The target is an L,D-transpeptidase catalytic domain-containing protein from Bacillales, possibly just one domain of it.

Target sequence: MDYNYHIGVSFPTNRDKKGIMKMYNSSGVLVFGPVDALGRGSNATENGNDHTQWKKKYADIPTGEYETTVIAANTPESSYGPHKRVWLNPAISGNAKIAETAGRDEILIHGGNLTTDTSLPWYPLRPTLGCIRLENSNQKKLIDAISALGGGTGYITINNV

Starting minibinder, 63 residues: DLFDDDDDYGTQFFRDMMENEAGGDENSPSYRAMREMYRDYKDEKRKYRKKGLPFNPKEFLYF

The target site is mostly loops, with hydrophobic residues (Y58, P76, L129), bases (R40, R126) and acids (E106, D117). All structures and outcomes here are computed, not measured. Each round mutates the parent sequence, the best binder so far, which changes only where stated.

## Round 1

Binder E21 and E59 only graze the target. What consequence does E21K/E59P have for binding?

Prediction: Binding becomes stronger, and both mutations carry forward. K21 rests against target A44 and the P59 backbone hydrogen-bonds to target Y80, although E44 loses its bond to target S78. Either mutation could explain the gain.

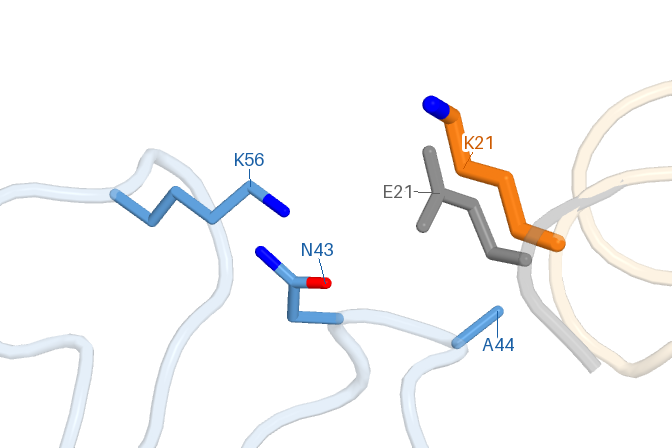
E21K near target N43, A44 and K56, with the old side chain gray, the new orange and the target blue. Each close-up shows one of several predicted models, with close polar atoms joined by dashes; the text counts only contacts that most of the models share.

## Round 2

Binder E36 contacts target T115 and R126, while F60 covers target P76. With E36N/F60Y, would the complex be more or less stable?

Prediction: Far less stable. No reliable binding arrangement emerges, so contacts cannot explain the loss.

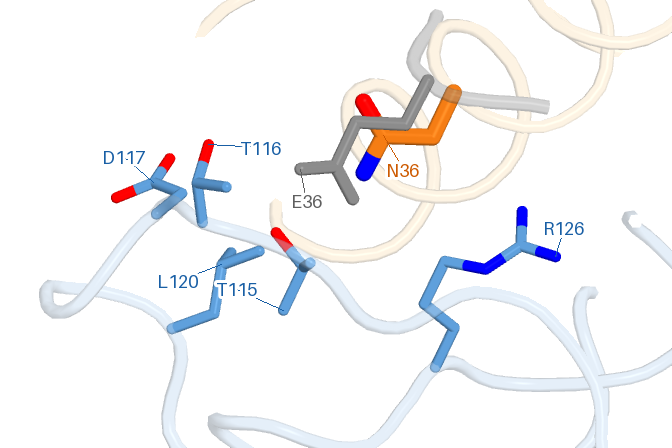
E36N near target T115 and R126.

## Round 3

Binder S30 hydrogen-bonds to target R40 and E46, and Y62 touches target E106. Does S30D/Y62R make the association less stable?

Prediction: No, stability is about the same. D30 and R62 form salt bridges with target R40 and E106, respectively, perhaps only compensating for the interactions they replace.

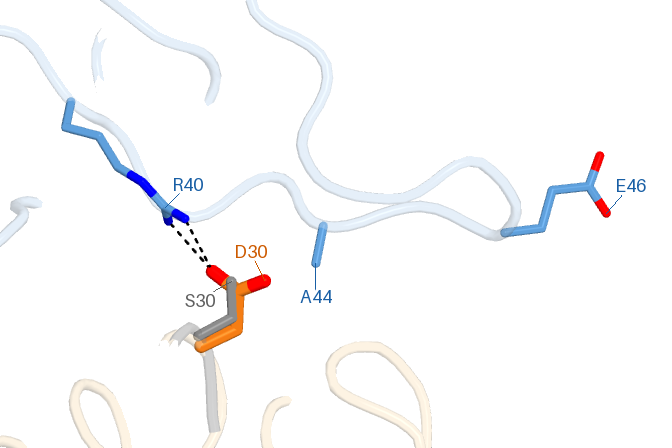
S30D near target R40, A44 and E46.

## Round 4

Binder S30 bonds to target R40 and E46, M37 touches target P127, and F63 nestles among target S79, Y80, T128 and L129. How does S30D/M37H/F63M affect binding?

Prediction: Binding strengthens, giving a new parent sequence. D30 pairs with target R40 and bonds to T45. H37 hydrogen-bonds to target R126 and the P127 backbone, and M63 adds a backbone bond to target Y80. These polar contacts plausibly help, but their contributions are not separated.

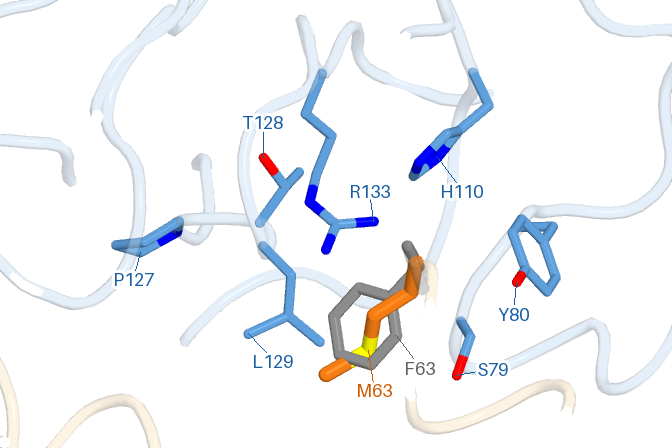
F63M near target S79, Y80 and L129.

## Round 5

Binder K21 now pairs with target E46, A22 grazes target T45, and M63 bonds to target Y80 and L129. Would K21E/A22L/M63F leave the complex more or less stable?

Prediction: Less stable. E21 and L22 make only marginal contact, and F63 lacks the backbone bond to target Y80. Reversing the charge near target E46 probably contributes.

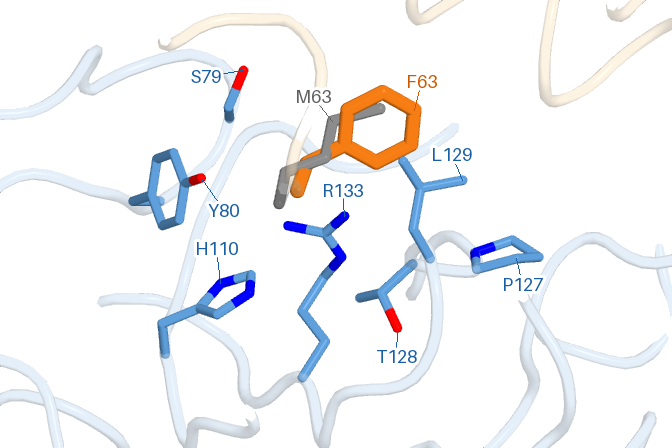
M63F near target S79, Y80 and L129.

## Round 6

Binder M34 skims target S42 and L129, while Y62 leans on target E106. Does M34I/Y62L destabilize the association?

Prediction: Yes, it becomes less stable. I34 makes no lasting contact and L62 only brushes the surface, suggesting poorer packing. Branched isoleucine may also suit the helix less well.

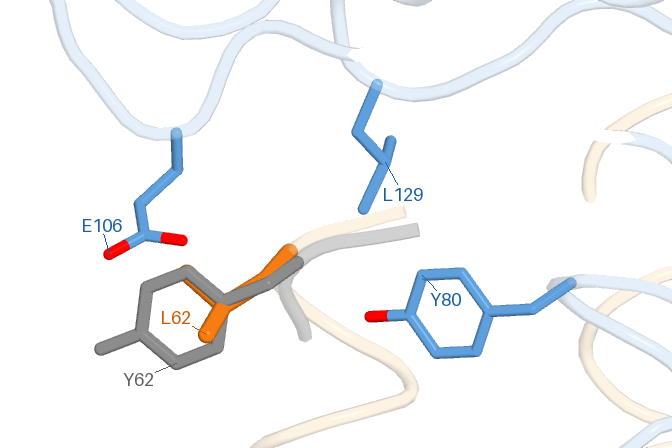
Y62L near target Y80, E106 and L129.

## Round 7

Binder F13 lies against target Y58 and L129, and M63 also engages that leucine. What does F13S/M63T do to binding?

Prediction: Binding becomes much weaker. S13 loses contact, while T63 still touches target S79 and Y80 but lacks the backbone bonds. Both positions release target L129, so uncovering this hydrophobic residue is a likely cost.

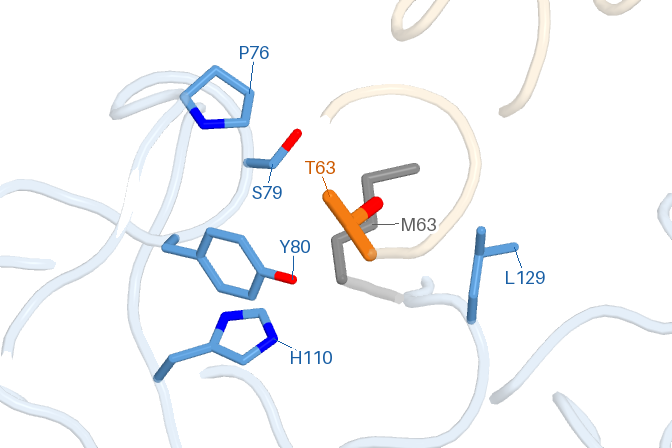
M63T near target S79, Y80 and L129.

## Round 8

Binder P29 touches target W122, and D30 bonds to target R40 and T45. With P29L/D30M, would the complex be more or less stable?

Prediction: About equally stable. L29 meets target P121 and W122, while M30 lies along target S42 and A44. This packing, with a new salt bridge from E36 to target R126, may offset the lost bonds.

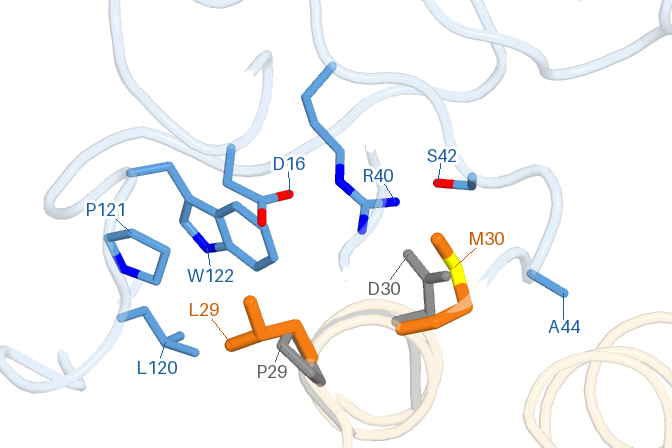
D30M and P29L near target S42, A44, P121 and W122.

## Round 9

Binder K21 pairs with target E46, E36 hydrogen-bonds to target T115 and T116, and Y62 touches target E106. Does K21S/E36Q/Y62N make the association less stable?

Prediction: Yes, stability falls. N62 keeps its contact, but S21 loses the salt bridge and Q36 merely rests against target R126. The missing polar bonds probably matter.

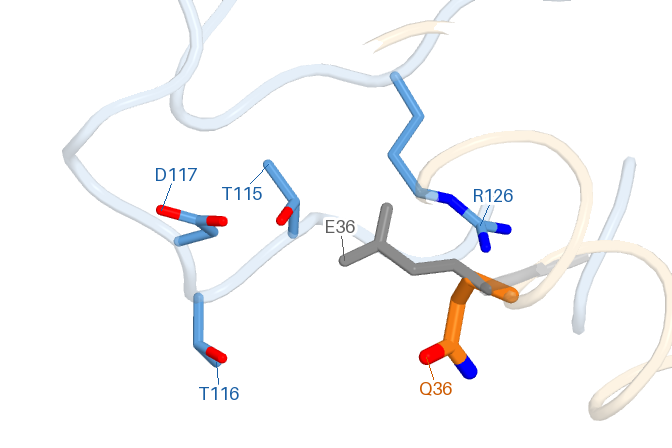
E36Q near target T115, T116 and R126.

## Round 10

Binder K21 engages target E46 through both charge and backbone, whereas S28 has no lasting contact. What consequence does K21E/S28A have for binding?

Prediction: Binding weakens. E21 touches target N43 instead, and A28 remains unengaged. Charge reversal is the likelier cause, though an effect of A28 on the binder's loop remains possible.

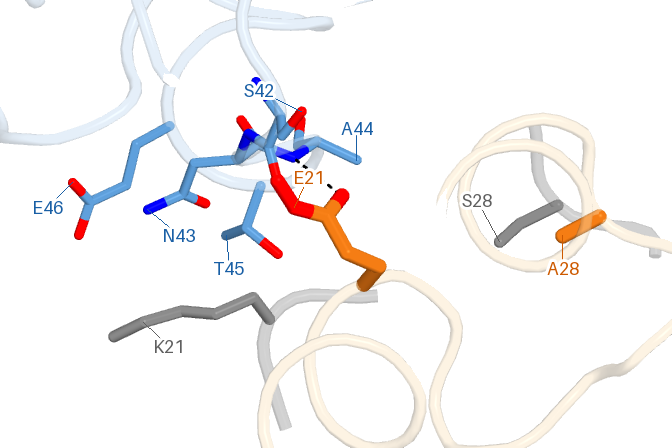
K21E and S28A with target N43 and E46.

## Round 11

Binder D30 bonds to target R40 and T45, P59 bonds to target Y80, and F60 covers target P76. Would D30E/P59Y/F60L make the complex more or less stable?

Prediction: Much less stable. E30 keeps the salt bridge but loses target T45, and L60 disengages. Y59 reaches target T75 and P76, apparently without making up for these losses.

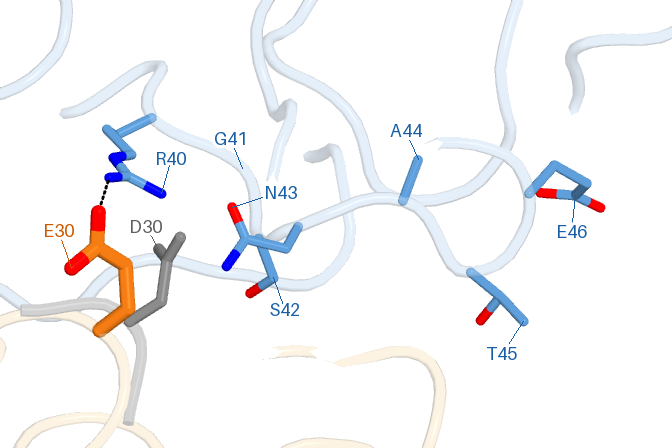
D30E near target R40 and T45.

## Round 12

Binder K21 pairs with target E46, while R32 bonds to target D117 and S119. Does K21R/R32P destabilize the association?

Prediction: Yes, greatly. Both new residues make only glancing contact, and the salt bridges disappear. Proline, lacking a backbone hydrogen-bond donor, may also distort the binder's second helix.

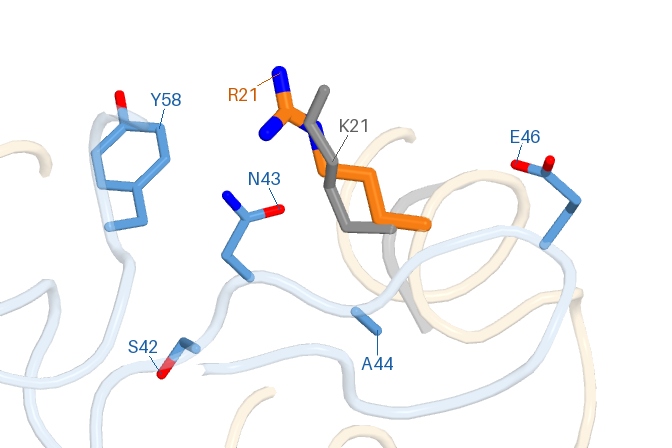
K21R near target N43, A44 and E46.

## Round 13

Binder E44 rests against target P76, and Y62 against target E106. How does E44D/Y62R affect binding?

Prediction: Binding becomes stronger, and both mutations enter the parent sequence. D44 hydrogen-bonds to target S78, R62 forms salt bridges with target D105 and E106, and E36 gains one with target R126. Arginine seems suited to this acidic patch, but it brought no net gain in round 3, so D44 or the surrounding sequence may matter too.

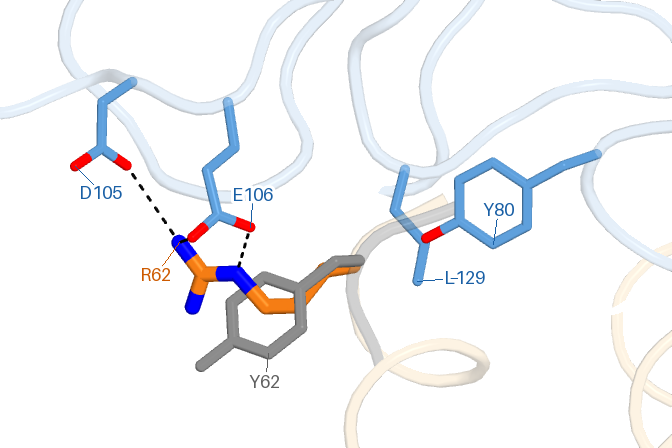
Y62R near target D105 and E106.

## Round 14

Binder D40 bonds to target N113 and R126, and R62 to target D105 and E106. With D40H/R62L, would the complex be more or less stable?

Prediction: Less stable. H40 still bonds to target N113 and L62 touches target E106, but neither forms a salt bridge, suggesting that contact alone cannot replace charge pairing here.

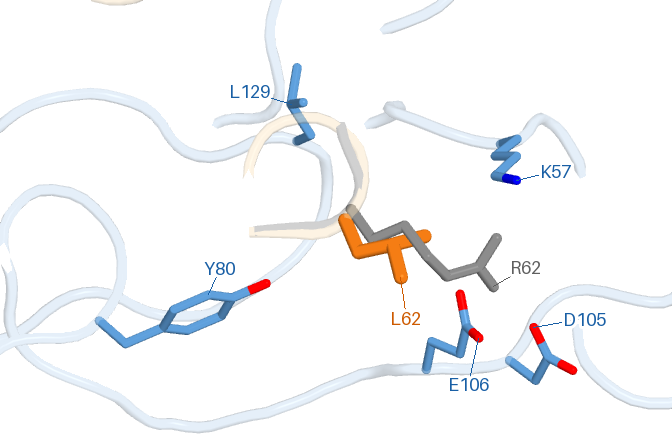
R62L near target D105 and E106.

## Round 15

Binder H37 touches target R126 and bonds to the P127 backbone, while R62 spans target D105 and E106. Does H37D/R62K make the association less stable?

Prediction: Yes, it is less stable. D37 pairs with target R126 but loses the backbone bond, and binder E36 loses its own bridge to that arginine. K62 reaches only target E106. The new pairing may simply displace an existing one.

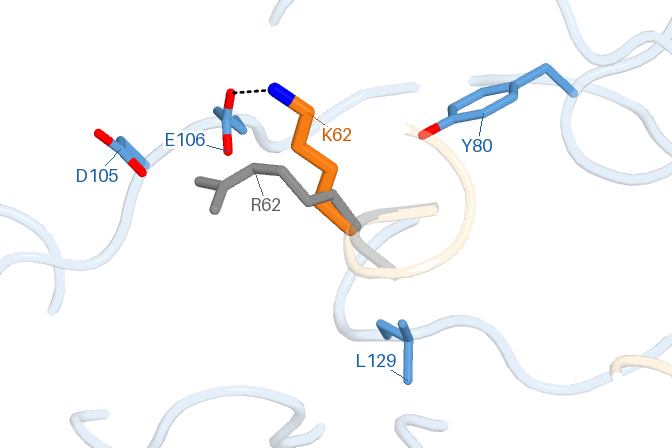
R62K near target D105 and E106.

## Round 16

Binder P29 touches target L120 and W122, while D30 and D40 pair with target R40 and R126, respectively. What does P29L/D30A/D40E do to binding?

Prediction: Binding becomes weaker. L29 meets target P121 and W122, but A30 and E40 lose the salt bridges. Since glutamate keeps the charge, side-chain length probably matters at position 40.

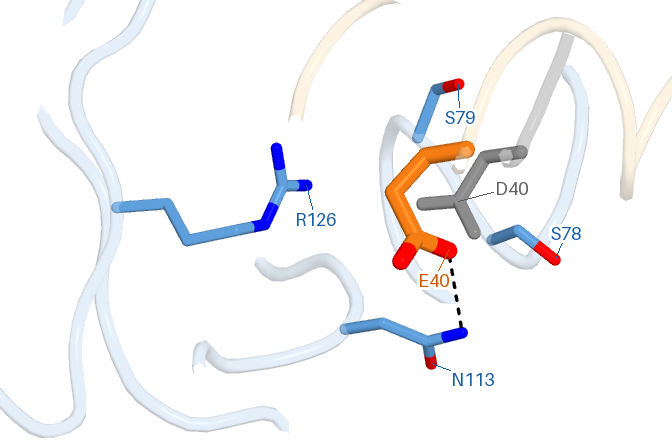
D40E near target S78, N113 and R126.

## Round 17

Binder K21 now only grazes target E46, while M63 sits among target S79, Y80 and L129. Would K21H/M63W leave the complex more or less stable?

Prediction: Less stable. H21 gains backbone bonds to target A44 and T45, but W63 and P59 lose theirs to target Y80, and F13 leaves target Y58. Bulky tryptophan may disturb its neighbours.

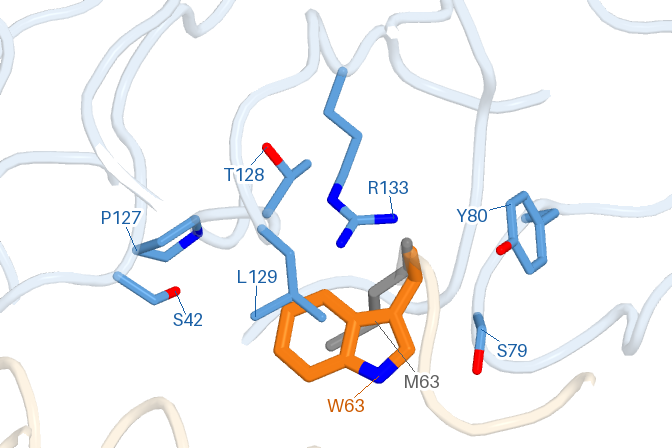
M63W near target Y80, T128 and L129.

## Round 18

Binder D44 bonds to target S78, P59 lies against target T75 and P76, and R62 pairs with target D105 and E106. Does D44Y/P59T/R62N destabilize the association?

Prediction: Yes, stability drops. Y44 trades its bond for contact with target P76, T59 retains only the backbone bond to target Y80, and N62 hydrogen-bonds to target E106. Lost packing and charge pairing may both contribute.

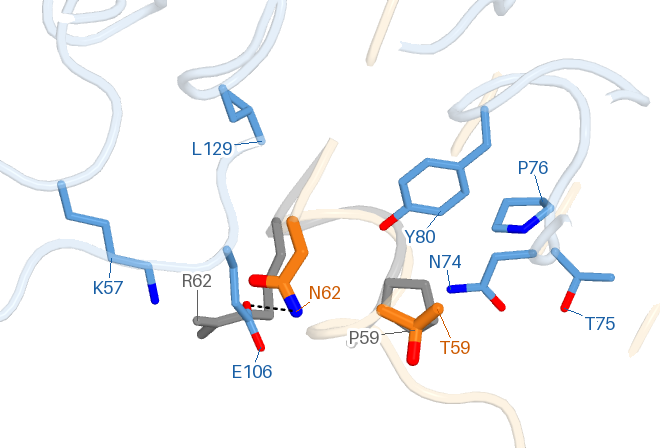
R62N and P59T near target P76, Y80 and E106.

## Round 19

Binder F13 covers target Y58 and L129, and F60 covers target P76. What consequence does F13R/F60K have for binding?

Prediction: Binding becomes far weaker. The binder shifts position, R13 hydrogen-bonds to target Y58, and K60 finds no lasting partner. Charged side chains appear poorly suited to these hydrophobic surfaces.

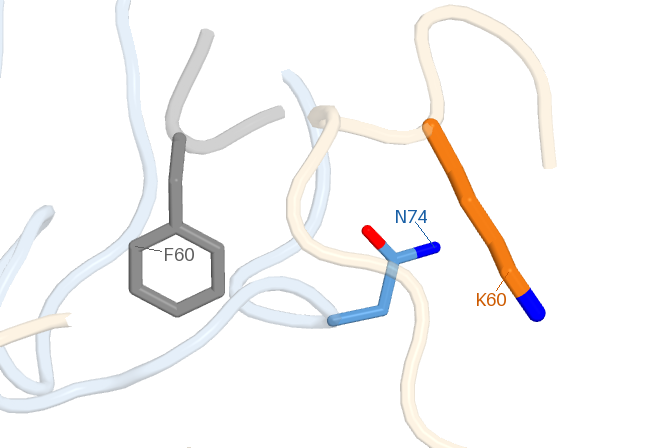
F60K near target N74, with the old binder overlaid on the new pose.

## What the predictions favor

The best design comes from round 13 and carries E21K/S30D/M37H/E44D/E59P/Y62R/F63M. It is predicted to bind far better than the start, with a confidently modelled interface.

Final sequence: DLFDDDDDYGTQFFRDMMENKAGGDENSPDYRAMREHYRDYKDDKRKYRKKGLPFNPKPFLRM

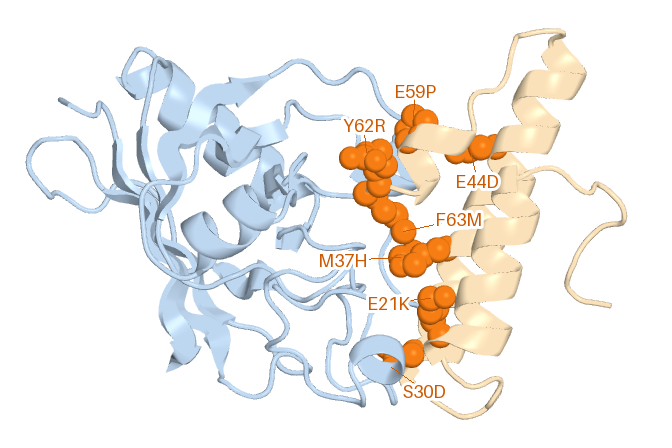
The final complex, with the target pale blue, the binder pale orange and side chains changed from the start as orange spheres.

Because mutations come in groups, individual preferences are inferred. The predictions favor phenylalanine at binder position 13, against target Y58 and L129, and at 60, against target P76. Binder P59 and the flexible M63 combine packing with backbone bonds around target Y80.

Along the second helix, they favor R32 facing target D117, with E36, H37 and the short acid D40 around target R126, and D44 bonding to target S78. Near the binder's end, R62 spans target D105 and E106. Position 30 appears more tolerant, accepting aspartate or, alongside L29, methionine. Lysine is favored at 21, although its final contact is slight.

The predictions argue against small polar or charged replacements for the hydrophobic anchors, proline at 32, an acid at 21, aromatic bulk at 63, and replacements at 36, 40 or 62 that give up the charge or reach their target partners require.